Interviewer: The target is a DUF1492 domain-containing protein from Mycolicibacterium: MNAITSRRNSIGRLDTSNDRRSKLAAARTVEKARAGIDIITSAPPARGSTVIAAREQYLQVLRLRVKYPDDSLTQLAERMGVTKNAYWSLLRRALLHANKIRLKDGR

The starting nanobody, numbered sequentially along its chain, is: QVQLQESGGGLVQPGGSLRLSCAASGSNINLFVMGWYRQAPGKQRELVAAILIGGITDYADSVKGRFTISRDNAKNTVYLQMNSLKPEDTAVYYCTAKSFSDDTRYWGQGTQVTVSS

Computed backbone of the complex, before any changes:
């Protein structure tokens, strides 16, 4: 068994594993975003211009994730006009916001 | 239906500063992701800076620490303060507004920034 063959198989497996892991993470995030939209839109409307603007921004980032499920984070960020890191940060904050609403309503 | 008008471009020496302004009309900028893009001759248009609906700022790596985006909602205006300018910052700078509710993005006409000795 030569080491070249083992290294090629290992590199190939690693590449396939990284791609599958990325696709699974994206699919999971799309489902979380879909649920988050339902939770946020079903909650009573908030008052105040700052609170309304934050809610609309959270919905924007979640709806982009759902509308373009096959897009990379870079492509979604481009659609929103922000960097990849900013898009990801907003997505995480939007999901946390939805989770806070869910826990409050589940009581 | 949003109109964007940039101003403040010009010729400046390396190390100098400029402040770009983007006056918006037709809608309230606090409902948009506002941003600045630039395009140098022969290059693709690139994001420079964005300011999000919460006031969170976002910058391309090439301009961090040198450029500052800000907004004044009362004046319906976005600013780009550009310090420590370099020749590679030479470009046409465009203001943009990206709506939450659709895929529409509005663009200004652009303002030229030239950094040269």
């Amino acid at each position: 068994m030569n080491a070249i063959t083992s290294r090629r198989n290992s590199i190939g497996r690693l590449d396939t594993s990284n791609d599958r892991r990325s696709k699974l993470a994206a699919a999971r995030t799309v489902e979380k975003a879909r649920a988050g939209i339902d939770i946020i839109t079903s909650a009573p409307p908030a008052r105040g211009s700052t609170v309304i603007a934050a809610r609309e921004q959270y919905l924007q980032v979640l709806r982009l994730r759902v509308k373009y499920p096959d897009d990379s984070l870079t492509q979604l960020a481009e659609r929103m006009g922000v960097t990849k890191n900013a898009y990801w940060s907003l997505l995480r904050r939007a999901l946390l916001h939805a989770n806070k609403i869910r826990l409050k309503d589940g009581r | 239906q949003v109109q964007l008008q940039e101003s403040g471009g010009g010729l400046v020496q390396p190390g100098g500063s400029l402040r770009l302004s983007c006056a918006a009309s037709g809608s309230n900028i606090n409902l948009f992701v506002m941003g600045w893009y630039r395009q140098a001759p022969g290059k693709q248009r690139e994001l420079v800076a964005a300011i999000l609906i919460g006031g969170i700022t976002d910058y391309a790596d090439s301009v961090k620490g040198r450029f500052t985006i800000s907004r004044d909602n009362a004046k319906n205006t976005v600013y780009l303060q550009m310090n420590s300018l370099k020749p590679e910052d030479t470009a046409v700078y465009y203001c943009t507004a990206k709506s939450f509710s659709d895929d529409t993005r509005y663009w200004g006409q652009g303002t030229q920034v030239t950094v040269s000795s």

Designer: All structures and binding outcomes here are computed predictions, not measurements.

Interviewer: What does D58Y/K98F do to the nanobody?

Designer: Predicted affinity is far lower. In CDR2, D58 hydrogen-bonds to target T83 and its backbone, while K98 in CDR3 rests against target M80. The variant has no reliable pose. Losing the aspartate's hydrogen bonds may hurt, but either bulky ring could be responsible.

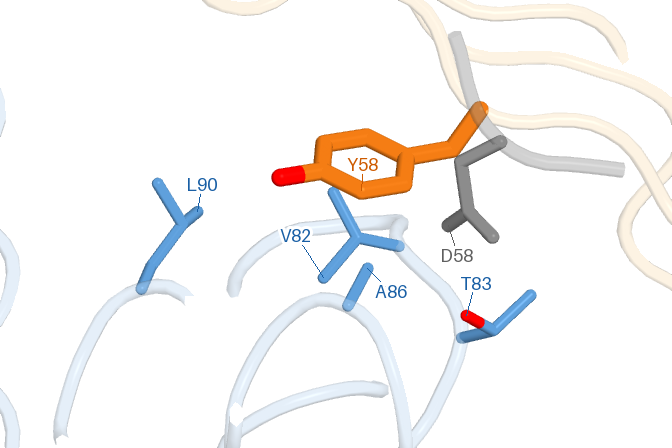
D58Y near target V82, T83, A86 and L90, with the old side chain gray, the new one orange and target residues blue. These views use one predicted model apiece and draw its polar contacts as dashes; only those that persist from model to model count as bonds in the text.

Interviewer: And V33L/I56L?

Designer: It is expected to be a stronger binder and becomes the working design. In CDR1, the longer L33 keeps target M80 and also reaches V82, which binder L52 releases. L56 in CDR2 only grazes target R93, as isoleucine did. Binder R105 trades a backbone hydrogen bond from target E78 to M80. Neither mutation can take sole credit.

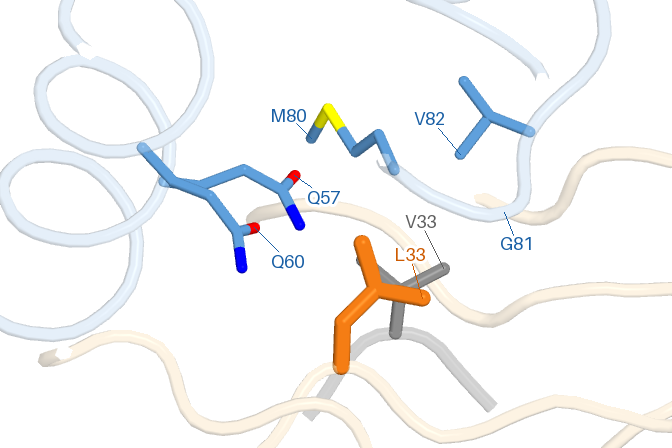
V33L beside target Q57, M80, G81 and V82.

Interviewer: What about A50L/L52S, both in CDR2?

Designer: The pair is predicted to destabilize the complex severely. A50 only brushes target G81 and V82, whereas L52 packs against target L90. No convincing pose emerges. Serine probably gives up that hydrophobic contact, though the branched L50 might also fit badly.

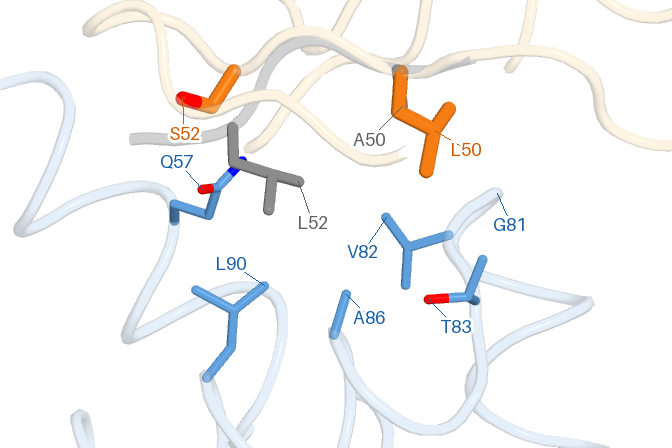
A50L/L52S laid onto the earlier pose, near target V82, T83, A86 and L90.

Interviewer: How does A50M fare?

Designer: Predicted affinity is higher, so it joins the working design. Methionine reaches target V82, T83 and A86, its flexible, nonpolar chain apparently filling space that alanine leaves empty. The interface also shifts: binder L31 gains target S49 and A53, and F100 gains M80, while L33 loses M80, L47 loses G81 and D58 loses its bond to the T83 backbone.

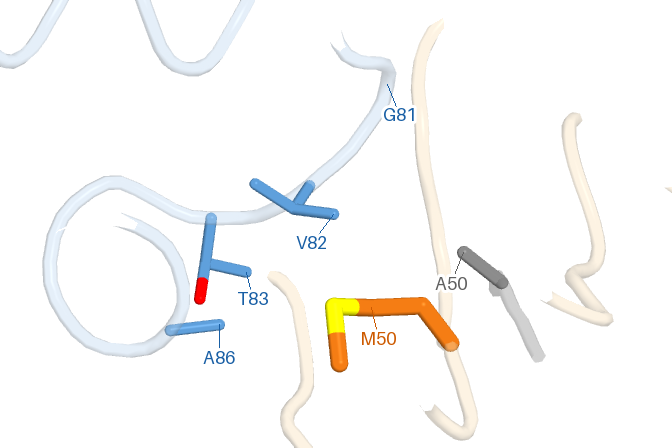
A50M with target G81, V82, T83 and A86.

Interviewer: Next, F100N in CDR3?

Designer: That is expected to be a much weaker binder. The phenylalanine lies against target E56, Q57, Q60 and M80. Small, polar asparagine presumably cannot cover that surface, and the variant has no dependable placement.

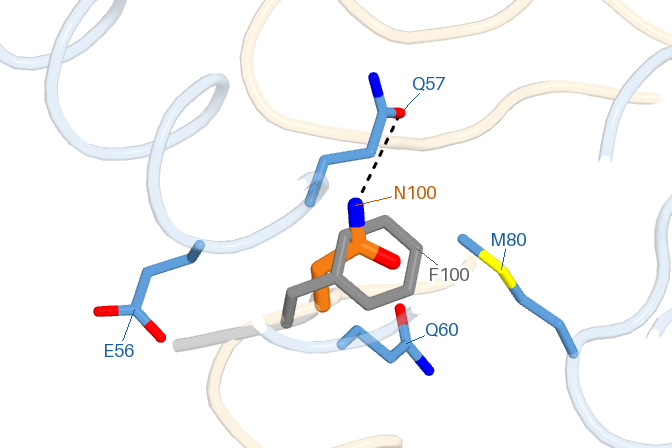
F100N among target E56, Q57, Q60 and M80.

Interviewer: What happens with L52K?

Designer: Predicted affinity falls sharply. L52 now touches target Q57 and L90, and with lysine the binding mode becomes uncertain. Putting a charge against the hydrophobic L90 is a likely cost.

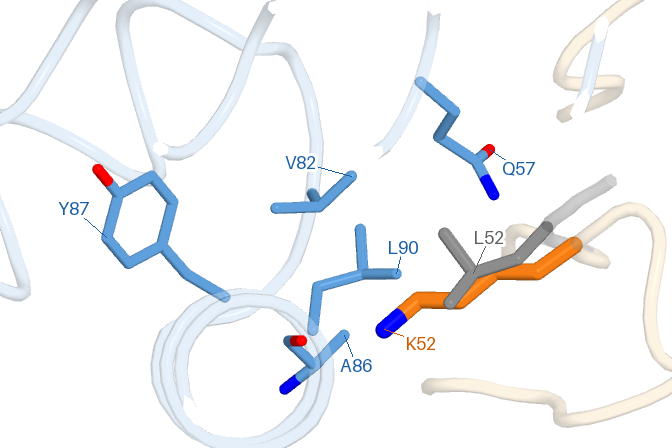
L52K laid onto the earlier pose, near target Q57, V82 and L90.

Interviewer: And I53V/L56V, in CDR2?

Designer: Together they are predicted to destabilize the complex greatly. I53 packs on target A53, A54 and Q57, and its backbone hydrogen-bonds to Q57. L56 merely skims target A86, S89 and R93. Without a trustworthy pose, I can only suspect that shortening the closely packed I53 matters more.

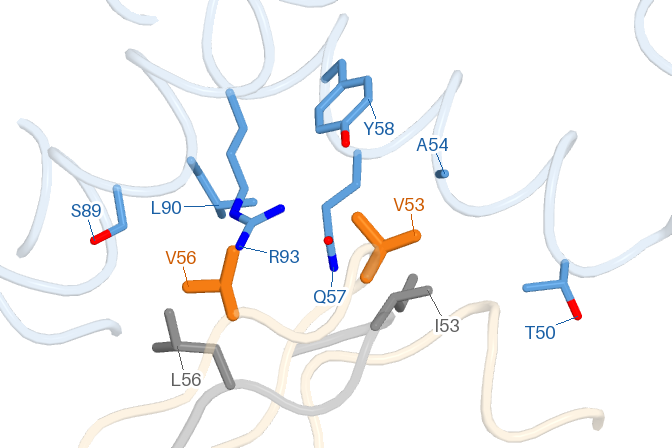
I53V/L56V near target A54, Q57, S89, L90 and R93.

Interviewer: What does I53F give?

Designer: A far weaker binder is expected, with no settled pose. The ring may be too large for the spot isoleucine occupies beside target A53, A54 and Q57. Taken with the previous step, this suggests that shape counts here as well as hydrophobicity.

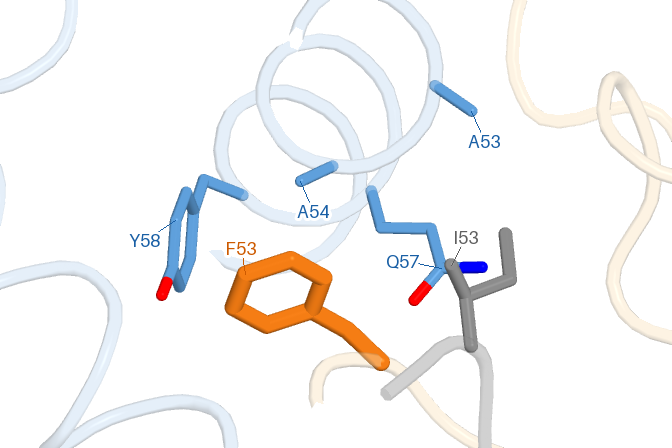
I53F beside target A53, A54 and Q57.

Interviewer: How about Y59E/S101R?

Designer: Predicted affinity is much lower. Y59 in CDR2 hardly meets target T83, and S101 in CDR3 hardly meets target E56. Arginine could in principle pair with that glutamate, but the variant finds no reliable pose. Such faint contacts don't explain the loss.

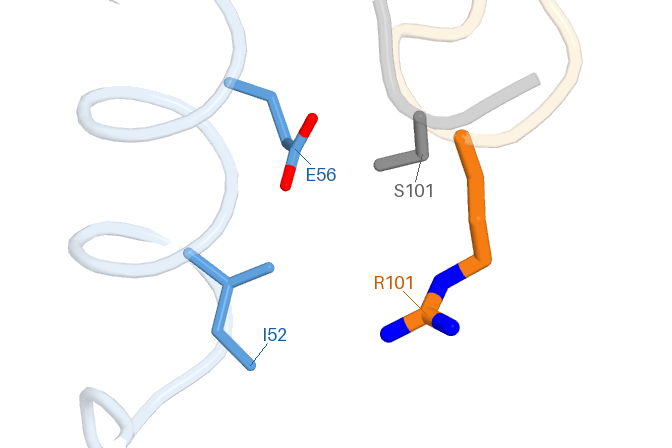
S101R near target I52 and E56.

Interviewer: And Y59W/K98Y?

Designer: These are predicted to destabilize the complex heavily. Y59 is marginal at target T83, K98 is now marginal at target Q60, and the variant's placement is unclear. Crowding by a ring at 98 would fit the first step too, but neither step isolates it.

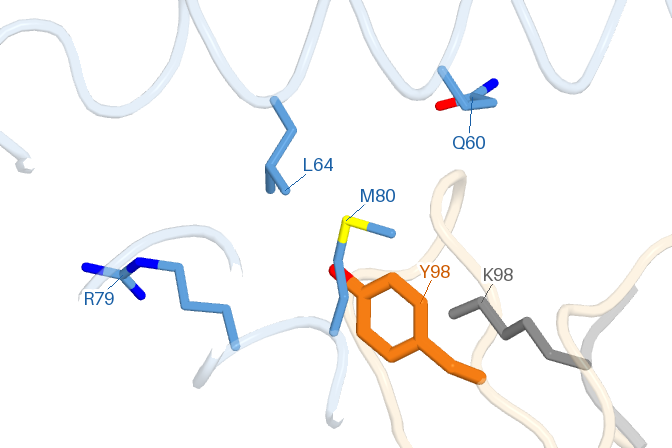
K98Y near target Q60, L64, R79 and M80.

Interviewer: What is the result of F100L?

Designer: It is expected to be a far weaker binder, and no credible pose remains. Leucine is hydrophobic, yet fares poorly just as asparagine does. Spanning target E56, Q57, Q60 and M80 seems to need the broad, flat ring.

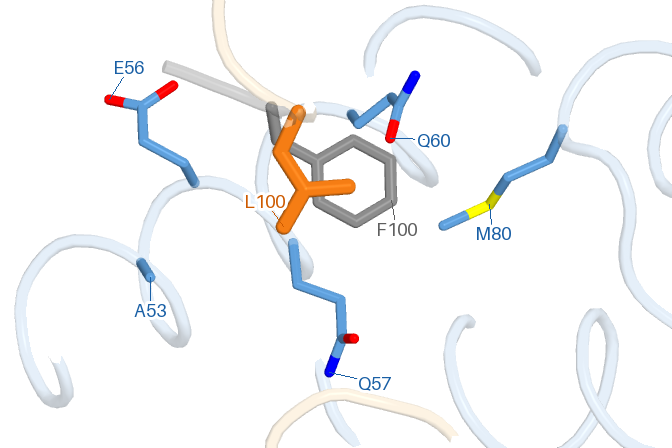
F100L among target E56, Q57, Q60 and M80.

Interviewer: Then L33V/K98S?

Designer: Predicted affinity is higher, and this becomes the working design. Position 33 returns to valine, exchanging its packing on target V82 for light touches on Q57, G81 and V82. S98 grazes target M80, where lysine grazed Q60. The contacts don't explain the gain. Smaller side chains may relieve crowding, but the two effects can't be separated.

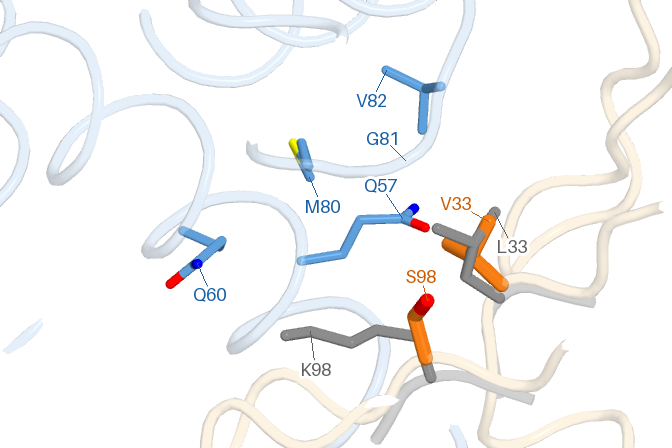
L33V/K98S near target Q57, Q60, M80, G81 and V82.

Interviewer: What about L56I/R105K?

Designer: The complex is predicted to be greatly destabilized. I56 packs on target R93, which leucine only skimmed. In CDR3, however, R105 hydrogen-bonds to the backbone of target R79, and lysine holds no lasting contact. Binder F100 also loses target E56. Arginine's reach and hydrogen-bonding geometry may matter beyond its charge, though I56 could share the blame.

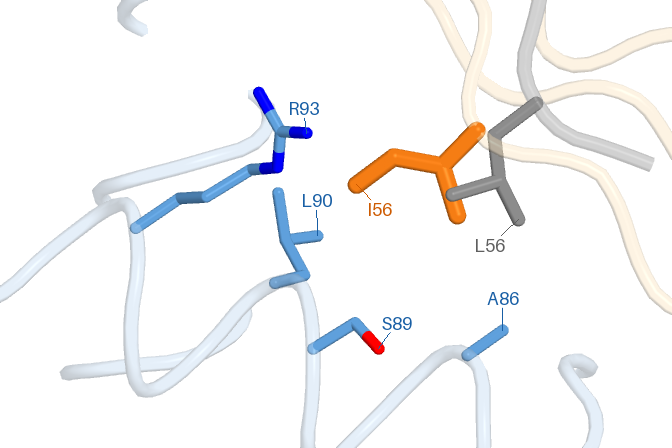
L56I beside target A86, S89, L90 and R93.

Interviewer: And L31V/S101R?

Designer: Predicted affinity is essentially unchanged, so the working design stays. In CDR1, V31 keeps target S49 and A53 but loses T50. R101 grazes target E56 as serine did, without a salt bridge. Its apparent tolerance here points toward Y59E as the earlier problem, although the background differs.

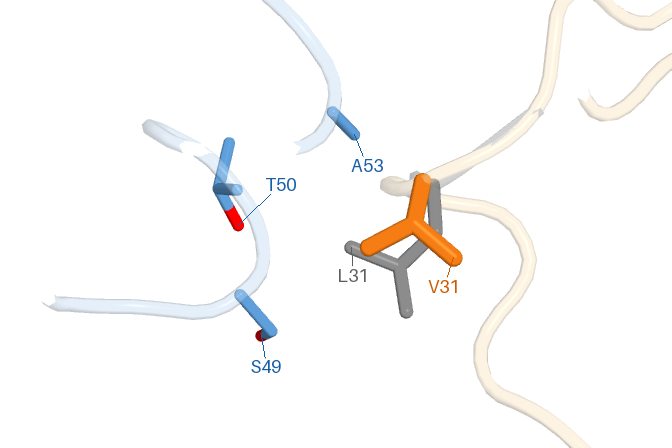
L31V against target S49, T50 and A53.

Interviewer: How does L31I/M50F do?

Designer: It is expected to be a much weaker binder. I31 loses leucine's hold on target S49, T50 and A53, while F50 keeps methionine's partners, target V82, T83 and A86. Binder L47 loses target T83, I53 loses A54 and F100 loses M80. Binder V33 gains target M80, and D103 gains a salt bridge to K67 and a hydrogen bond to Y68, evidently without compensating. The rigid ring may shift the binder, but I31 could contribute.

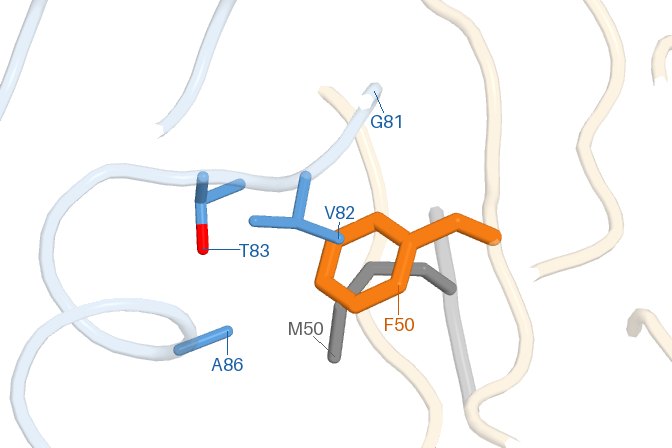
M50F with target G81, V82, T83 and A86.

Interviewer: And I29S, in CDR1?

Designer: Predicted affinity drops steeply. I29 has no persistent target contact, yet serine leaves the pose uncertain. Contacts offer no explanation; perhaps isoleucine supports the loop's shape from within.

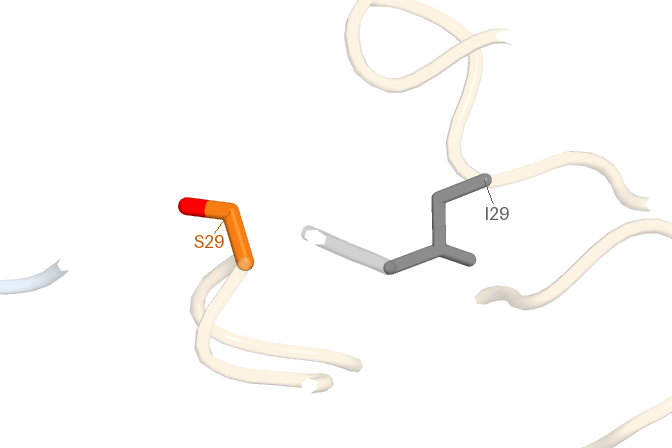
I29S laid onto the earlier pose, with no target residue close enough to draw.

Interviewer: Which design is best overall?

Designer: The one carrying A50M/I56L/K98S. Its predicted affinity is far higher than the start's, and its interface is confidently modelled: QVQLQESGGGLVQPGGSLRLSCAASGSNINLFVMGWYRQAPGKQRELVAMILIGGLTDYADSVKGRFTISRDNAKNTVYLQMNSLKPEDTAVYYCTASSFSDDTRYWGQGTQVTVSS

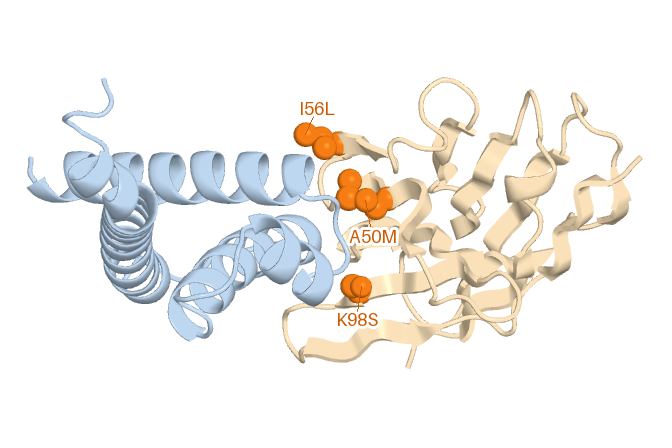
The whole final complex, target pale blue and binder pale orange, with side chains that differ from the start as orange spheres.

Interviewer: What does this target want from a binder?

Designer: The predictions favor closely fitted nonpolar side chains in two regions. Around target V82, T83, A86 and L90, they favor flexible M50, framework L47 and an uncharged, hydrophobic L52. Along the helical surface from target S49 to Q60, they favor L31, or possibly valine, then I53 with its backbone bond to Q57, and an aromatic F100 that also reaches target M80. Binder D58 and R105 add hydrogen bonds to target T83 and the R79 backbone.

They disfavor leucine or asparagine at binder position 100, lysine at 52, phenylalanine at 53 and serine at 29. Paired mutations suggest, less firmly, avoiding rings at 50, 58 and 98, replacements for Y59, and lysine at 105.